# Nanobody mutations against a DUF885 family protein

The target was a DUF885 family protein from Eubacteriales, possibly a single domain of the full protein. The site was largely helical, with a few loops, and combined hydrophobic, polar and acidic side chains. The binder was a 119-residue nanobody. All structures and binding effects described here were computed, and none was measured.

Target sequence: MFIFLSRKPSDLRSILSFSSYSEGWATYVEFYSYTLDNGLPPELGELLAHNTAVTLGIYAYLDICINYEGWDKEQTAKYLGTFYNIEKTDIADSIYSSLIENPTNYMEYYVGYMEIMEMRNTAKKILKDDFNLKNFHTFLLDIGPAPFSVIQPAFRSWLSKQLRNP

Starting nanobody: QVQLQESGGGLVQAGGSLRLSCAASGTPVGLLAVGWYRQAPGKQREWVAGILFFDITAYADFVKGRFTISRDNAKNTVFLQMNSLKPEDTAVYYCNRDGGFLRQGPIPWGKGTQVTVSS

Co-folded model of the target and the binder:
Amino acid sequence: MFIFLSRKPSDLRSILSFSSYSEGWATYVEFYSYTLDNGLPPELGELLAHNTAVTLGIYAYLDICINYEGWDKEQTAKYLGTFYNIEKTDIADSIYSSLIENPTNYMEYYVGYMEIMEMRNTAKKILKDDFNLKNFHTFLLDIGPAPFSVIQPAFRSWLSKQLRNP
Amino acid sequence: QVQLQESGGGLVQAGGSLRLSCAASGTPVGLLAVGWYRQAPGKQREWVAGILFFDITAYADFVKGRFTISRDNAKNTVFLQMNSLKPEDTAVYYCNRDGGFLRQGPIPWGKGTQVTVSS
């Protein structure tokens, strides 16, 4: 799901990156909070995080299709129907209206979230048992608001330091 | 400003049925993951049921098979159909956002709706 937008040849990540860190961090923190002790059953928190991330990816794709490729309400409803049984409901119209009124918003949320998750997944894969989530979150907070083009080299440097000081 | 308002509570005899409503304003309810909670006197608030995006539903074990959560987008409302009610179900019932992407901020707890099941 996260990569279905990657069929674009342009570096969309670069165009959106200068505002996406703040929006991506806010999105990441919201989804991460679903898995914390917040009164929900633990397994529901993980399901909620996954369900919401998939939904955000769908909205980000529709943001492009509607606002840059000119999809109408019928095309939007047909696409949404491939995911659940809503062909003749008000929900598709509500989604369409939200996306028309808020161009690029869902793209910024989704791209920023994906960038942070990709860094987290890369750190987990490389550091393995030495991966520390608090250290990763501290890195993100210390770098502060910046374009992901600035954050990525800093992340690689941080990762190298973590490997030397496990 | 997203708001959720509970209604539909009342007094019912054991074995009876009741349908609670959670009316949303400030956003389409289809853009929210909504949960029902309950709180009996002297006890902590506990999650009862939730409806996620694409109408995926989940239930606490103590209500499984008796309660059904659903969403009506035309009415902008989430419902909790409660069947086979027991005196143990007596509580104030609340709805709130379990999740949802819209960056709506925290939604404060409402007044709730009282459900009383007589033996």

Residues are numbered sequentially along each chain, without an antibody numbering scheme, and all mutations are in the binder.

In the starting model, the binder's framework residue W47 lay against target L40, P41 and L44, while CDR2 covered the helix running from target L44 to I58. CDR1 reached target Y59, S94 and I95, and CDR3 formed salt bridges with target E23 and E30. Each step was made on the running best and compared with it, beginning with this design.

## Step 1: F53I/L102I/R103G

Predicted binding with F53I/L102I/R103G worsened. In CDR2, I53 kept the backbone hydrogen bond to target N51 but exchanged the phenylalanine's packing on target T52 and T55 for V54. In CDR3, I102 picked up target A26, while glycine at 103 gave up the salt bridge to target E23 and most of the contact with Y109.

The pose shifted, pulling binder F54 off target I58 and Y84. Losing a charge pair and aromatic packing plausibly outweighed the new contacts, and the starting design was kept.

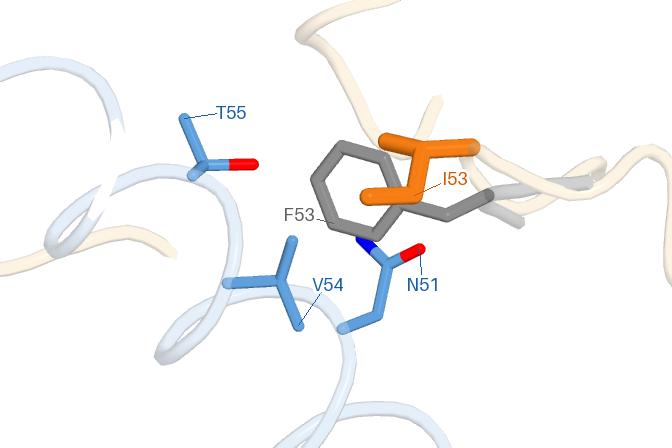
F53I near target N51, V54 and T55, with the old binder laid onto the new pose; close-ups show old side chains in gray, new ones in orange and target residues in blue. Here and below, any dashes link polar atoms that lie close in one sampled model; a bond that most other predictions lack is treated as absent in the text.

## Step 2: G99I/G100V/L102F

The G99I/G100V/L102F variant seemed, in the model, to bind far less strongly than the running best. It had no reliable pose, so its contacts could not be read. Previously, CDR3 residue G99 had grazed target Y34 and L48, G100 had hydrogen-bonded to Y34 through its backbone, and L102 had brushed target Y106. Replacing adjacent glycines with β-branched residues restricts a backbone and may have distorted the loop. The variant was dropped.

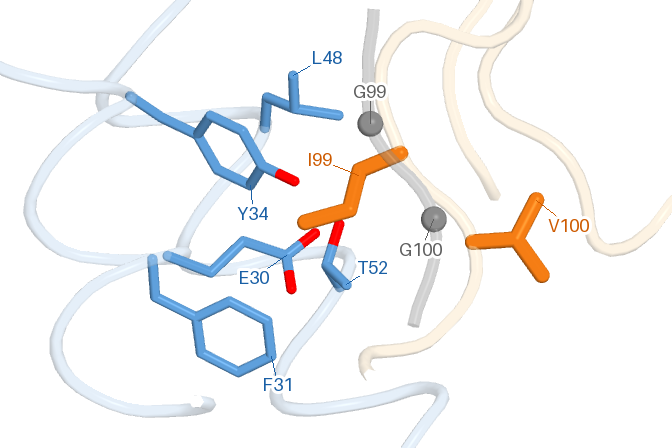
G100V and G99I with target E30, F31, Y34, L48 and T52.

## Step 3: L52I/G99F

For L52I/G99F, the predicted outcome was a large loss of affinity. Binder L52 in CDR2 had nestled among target L44, L47, L48 and N51, and the variant could not be placed with confidence. Isoleucine is as hydrophobic as leucine but branches closer to the backbone, which may have spoiled that fit. The ring at 99 could equally have been too much for a glycine position. Neither mutation was kept.

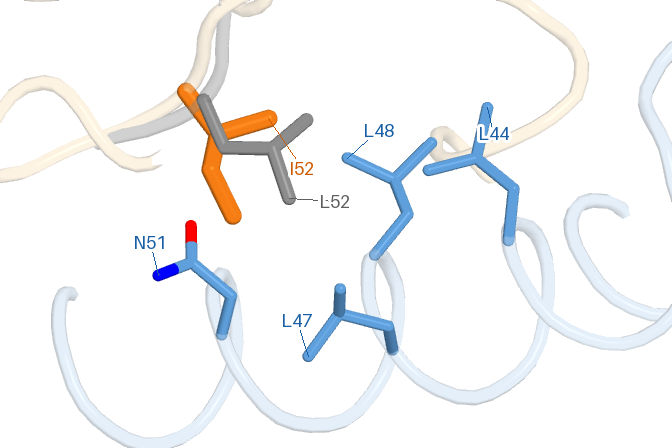
L52I laid onto the earlier pose, beside target L44, L47, L48 and N51.

## Step 4: F53W/F54Y/G99K

The consequence of F53W/F54Y/G99K was much weaker predicted binding, again without a dependable pose. Binder F53 had rested on target N51, T52 and T55, and F54 on target I58, F83 and Y84. A larger ring at 53 and a hydroxyl at 54 may have fitted these surfaces poorly, but G99 was replaced too, so the cause stayed open. The starting design remained the running best.

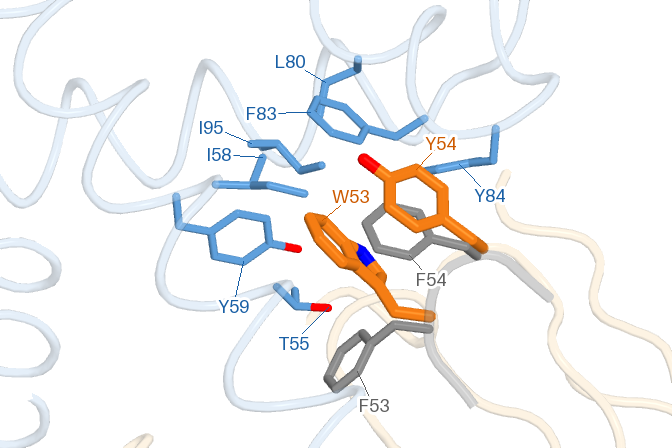
F53W and F54Y laid onto the earlier pose, with target T55, I58, Y59, L80, F83, Y84 and I95.

## Step 5: L52T/F54L

Modelled binding with L52T/F54L worsened sharply, and no trustworthy pose emerged. Threonine put a short, polar side chain where binder L52 had met the target's leucines. Leucine at 54 removed the ring that had lain against target I58, F83 and Y84. With G99 untouched, this rejected variant suggested that CDR2 packing mattered in its own right.

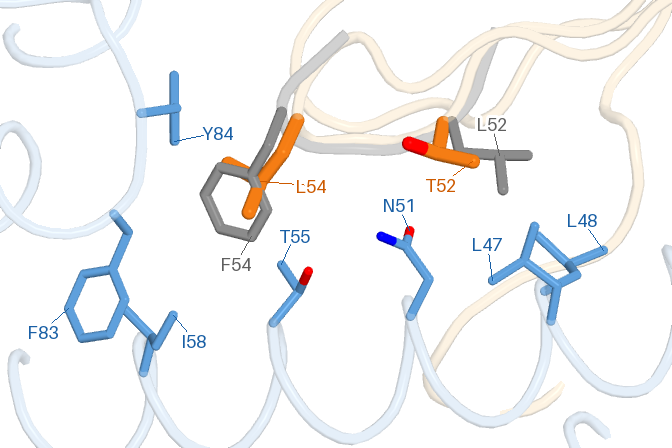
F54L and L52T laid onto the earlier pose, with target L47, L48, N51, T55, I58, F83 and Y84.

## Step 6: L52V/G100S/L102Y

The L52V/G100S/L102Y variant was predicted to bind far more weakly than the running best. Its placement was uncertain, and it was discarded. Serine could in principle have kept the backbone bond from binder position 100 to target Y34, and L102 had made little contact to lose. Valine's shorter reach toward target L44, L47 and L48 was therefore a reasonable suspect, though it was not tested alone.

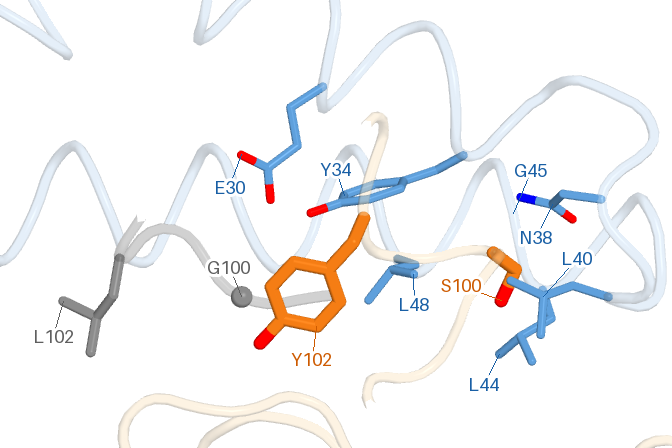
G100S and L102Y laid onto the earlier pose, with target E30, Y34, N38, L40, L44, G45 and L48.

## Step 7: A33W/L102V

For A33W/L102V, the prediction was a steep fall in affinity. Binder A33 in CDR1 had only just reached target L48, and L102 had only skimmed target Y106. A light contact need not mean much spare room, and tryptophan may have crowded the helix bearing L48. No credible pose was available to check this, and the running best stood.

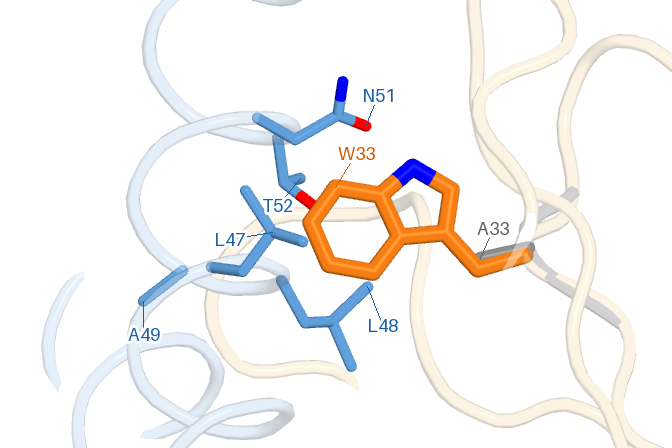
A33W laid onto the earlier pose, with target L47, L48, A49, N51 and T52.

## Step 8: D98W/L102V

The effect of D98W/L102V was weaker predicted binding. In CDR3, D98 had sat at the edge of target Y34, L40 and L48, whereas W98 packed against target L44. Binder V102 gained packing and a backbone hydrogen bond with target E30.

However, the pose moved, rearranging the CDR1 contacts and separating binder W47 and L52 from target L44. The tryptophan appeared to displace existing packing, and the variant was not kept. Since L102V still allowed a pose here, A33W became the likelier problem in step 7.

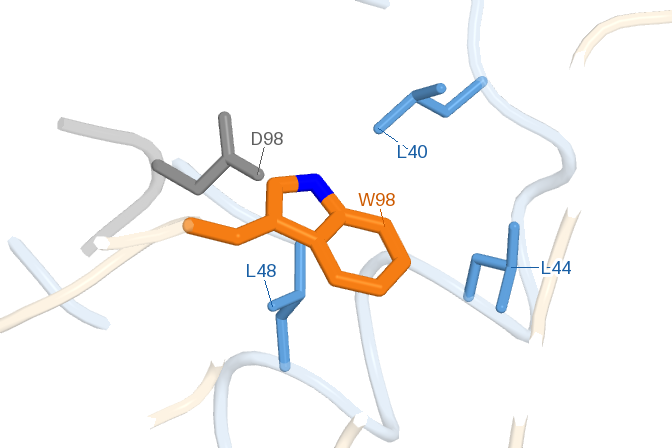
D98W with target L40, L44 and L48.

## Step 9: F54I/L102W/R103K

Computed binding with F54I/L102W/R103K worsened greatly, leaving no well-defined pose. Binder position 54 lost the ring that had met target I58, F83 and Y84, while 102 gained considerable bulk. Lysine preserved the charge at 103 but lacked arginine's reach and flat guanidinium group, which may have suited target E23 and Y109. The three effects could not be separated, and none of the mutations was carried forward.

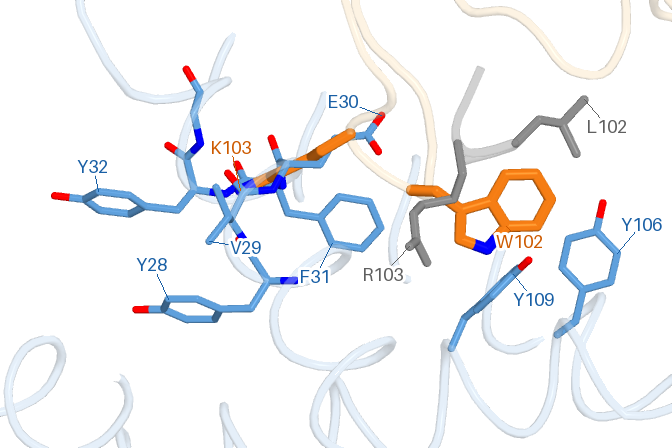
R103K and L102W laid onto the earlier pose, with target Y28, V29, E30, F31, Y32, S33, Y106 and Y109.

## Step 10: L31S/A58Y/R97H

The L31S/A58Y/R97H variant appeared in the calculation to bind far less strongly than the running best. It gave no convincing pose and was set aside. Serine removed the CDR1 leucine that had packed on target Y59 and I95. Histidine, shorter and mostly neutral, was unlikely to preserve the salt bridge from binder R97 to target E30. Tyrosine also added bulk where binder A58 had lightly touched target L44, so each mutation was a plausible contributor.

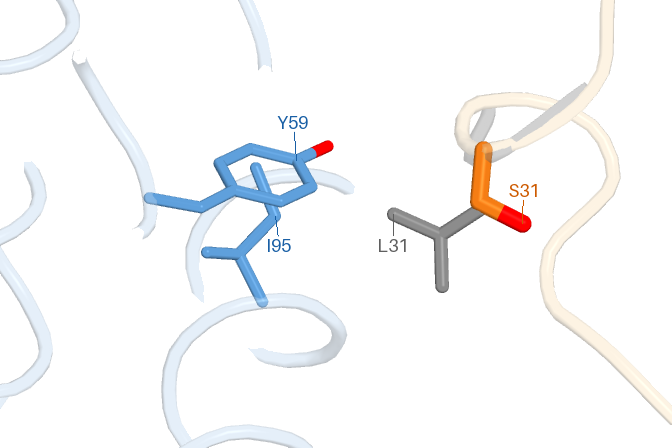
L31S laid onto the earlier pose, with target Y59 and I95.

## Step 11: I56V/D98I

For I56V/D98I, the predicted outcome was a gain of affinity. In CDR2, I56 had only grazed target L47 and N51, while the smaller valine settled onto L47. In CDR3, I98 packed on target L48, which the aspartate had hardly reached. Replacing a charge beside the target's leucines with a moderately sized hydrophobic residue probably helped, and it avoided the pose shift seen in the W98 variant.

Elsewhere, binder F54 gained contact with target T55, F101 made a backbone hydrogen bond to target E30, and L102 reached target L56. Binder L31 lost target Y59, and L52 lost L44. Both mutations entered the new running best, with their individual contributions unresolved.

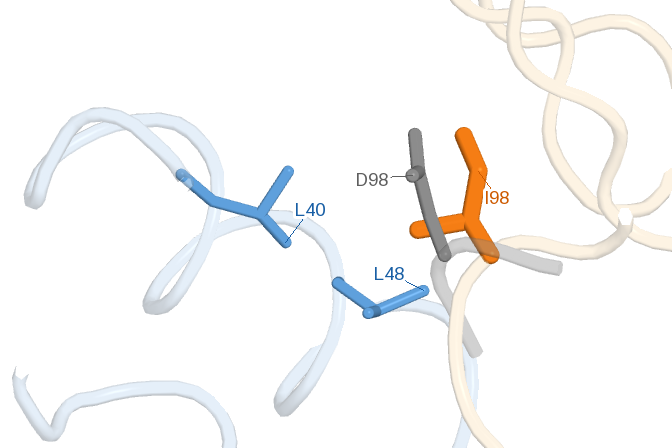
D98I with target L40 and L48.

## Step 12: A33V/G100Y/F101R

The result of A33V/G100Y/F101R was stronger predicted binding. Binder V33 turned alanine's marginal contact with target L48 into proper packing. Y100 kept the backbone bond to target Y34, showing that glycine was not required for it.

Binder F101 had lain across target T52, T55, L56 and Y59. Arginine gave up that packing and the backbone bond to target E30, forming a salt bridge with E30 instead. Binder R103 also paired with E30, and L102 moved from target L56, Y106 and Y109 to A26. Better charge complementarity and a closer fit at L48 may together have repaid the lost packing. All three mutations were carried forward.

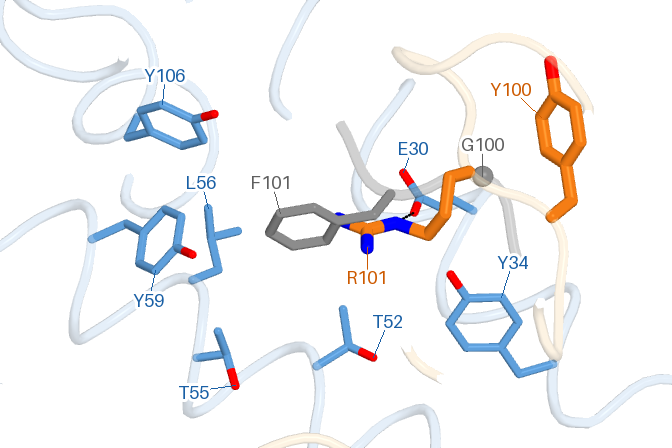
F101R and G100Y with target E30, Y34, T52, T55, L56, Y59 and Y106.

## Step 13: L31V/F54L/Y100F

Predicted binding with L31V/F54L/Y100F declined. Binder L31 had been packing on target I91 and I95, but valine made no consistent contact. Leucine at 54 held target Y84 and lost I58 and F83. F100 retained the backbone bond to target Y34, and binder L102 gained one to target E30. The shorter reach at 31 and 54 was the most apparent cost, and the step 12 design was retained.

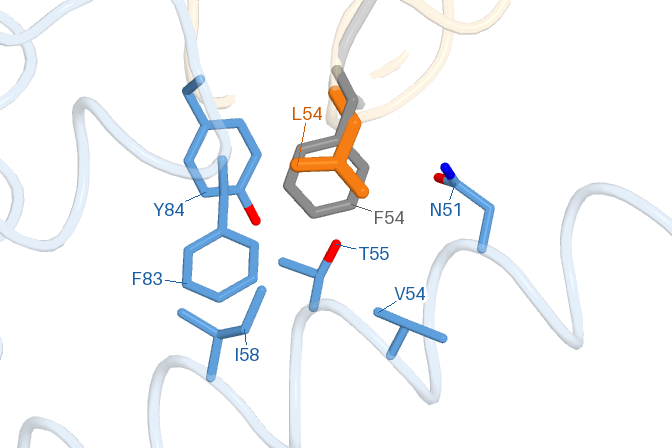
F54L with target N51, V54, T55, I58, F83 and Y84.

## Step 14: V33I/Y100S/L102Q

The V33I/Y100S/L102Q variant was expected to bind less strongly than the running best. Binder I33 still packed on target L48, and S100 still bonded to target Y34, so the contacts revealed no penalty at either position. The polar Q102 only brushed target A26, where leucine had packed, and framework residue N73 lost target I91. These losses may have contributed, and the mutations were not adopted.

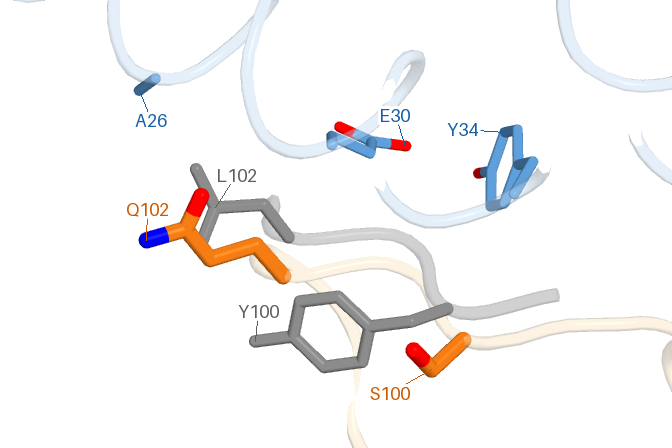
Y100S and L102Q with target A26, E30 and Y34.

## Step 15: L52F/F54L/G99R

For L52F/F54L/G99R, the computed outcome was a large loss of affinity. Binder F52 kept leucine's contacts and added target L44, while R99 formed a salt bridge with target E30 and packed on Y34. Against this, L54 again lost target I58 and F83, binder I98 came off target L48, and binder R103 lost its salt bridge and hydrogen bond to target E23. The new contacts seemed to come at the expense of the established CDR3 arrangement, and the variant was rejected.

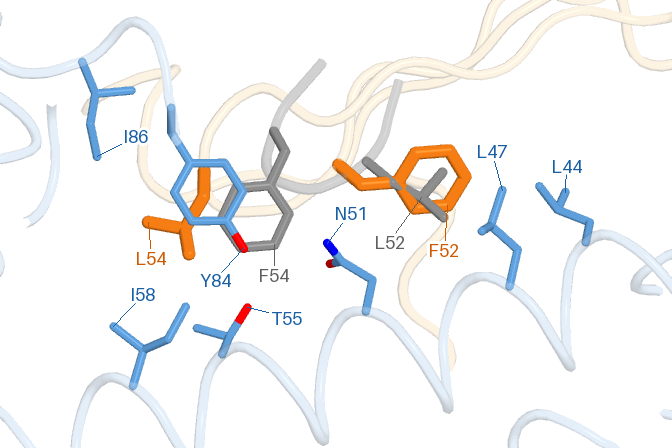
F54L and L52F with target L44, L47, N51, T55, I58, Y84 and I86.

## The best design

The best design overall came from step 12 and carried A33V/I56V/D98I/G100Y/F101R. It was predicted to bind far better than the start, with a confidently modelled interface.

Final nanobody: QVQLQESGGGLVQAGGSLRLSCAASGTPVGLLVVGWYRQAPGKQREWVAGILFFDVTAYADFVKGRFTISRDNAKNTVFLQMNSLKPEDTAVYYCNRIGYRLRQGPIPWGKGTQVTVSS

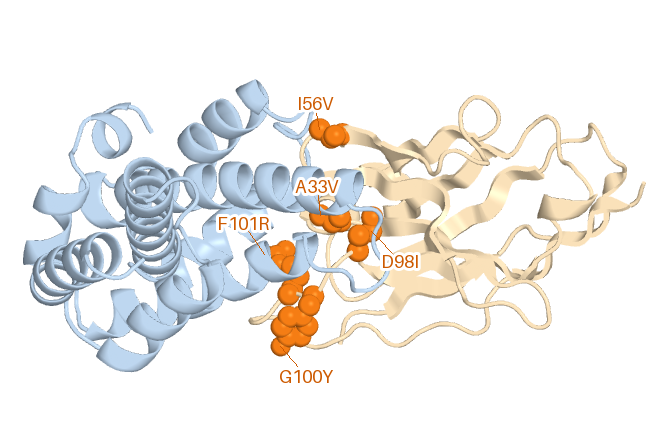
The final complex, with the target in pale blue, the binder in pale orange and side chains that differ from the start as orange spheres.

## What the predictions favor

Because mutations were always tested in groups, the preferences at individual positions are inferences.

Around target L40, P41, L44, L47 and L48, the predictions favored hydrophobic side chains of closely matched size: binder V33, L52, V56 and I98, alongside framework W47. They also favored retaining binder F53 on target N51, T52 and T55, F54 on target I58, F83 and Y84, and L31 on target I91 and I95.

At the acidic end of the site, the preferred arrangement had binder R101 paired with target E30, R103 bridging E23 and E30, and L102 resting on target A26. Binder position 100 bonded to target Y34 through its backbone with glycine, tyrosine, phenylalanine or serine, so the contacts did not explain any preference for the tyrosine in the best design.

The predictions argued against tryptophan at binder positions 33 and 98, smaller side chains at 31, and replacing F53, F54 or R103. Every variant that altered L52 or G99 was predicted to bind far more weakly, even when it made new contacts. The favored designs filled small hydrophobic gaps and matched the target's charge while keeping the CDR2 anchors in place.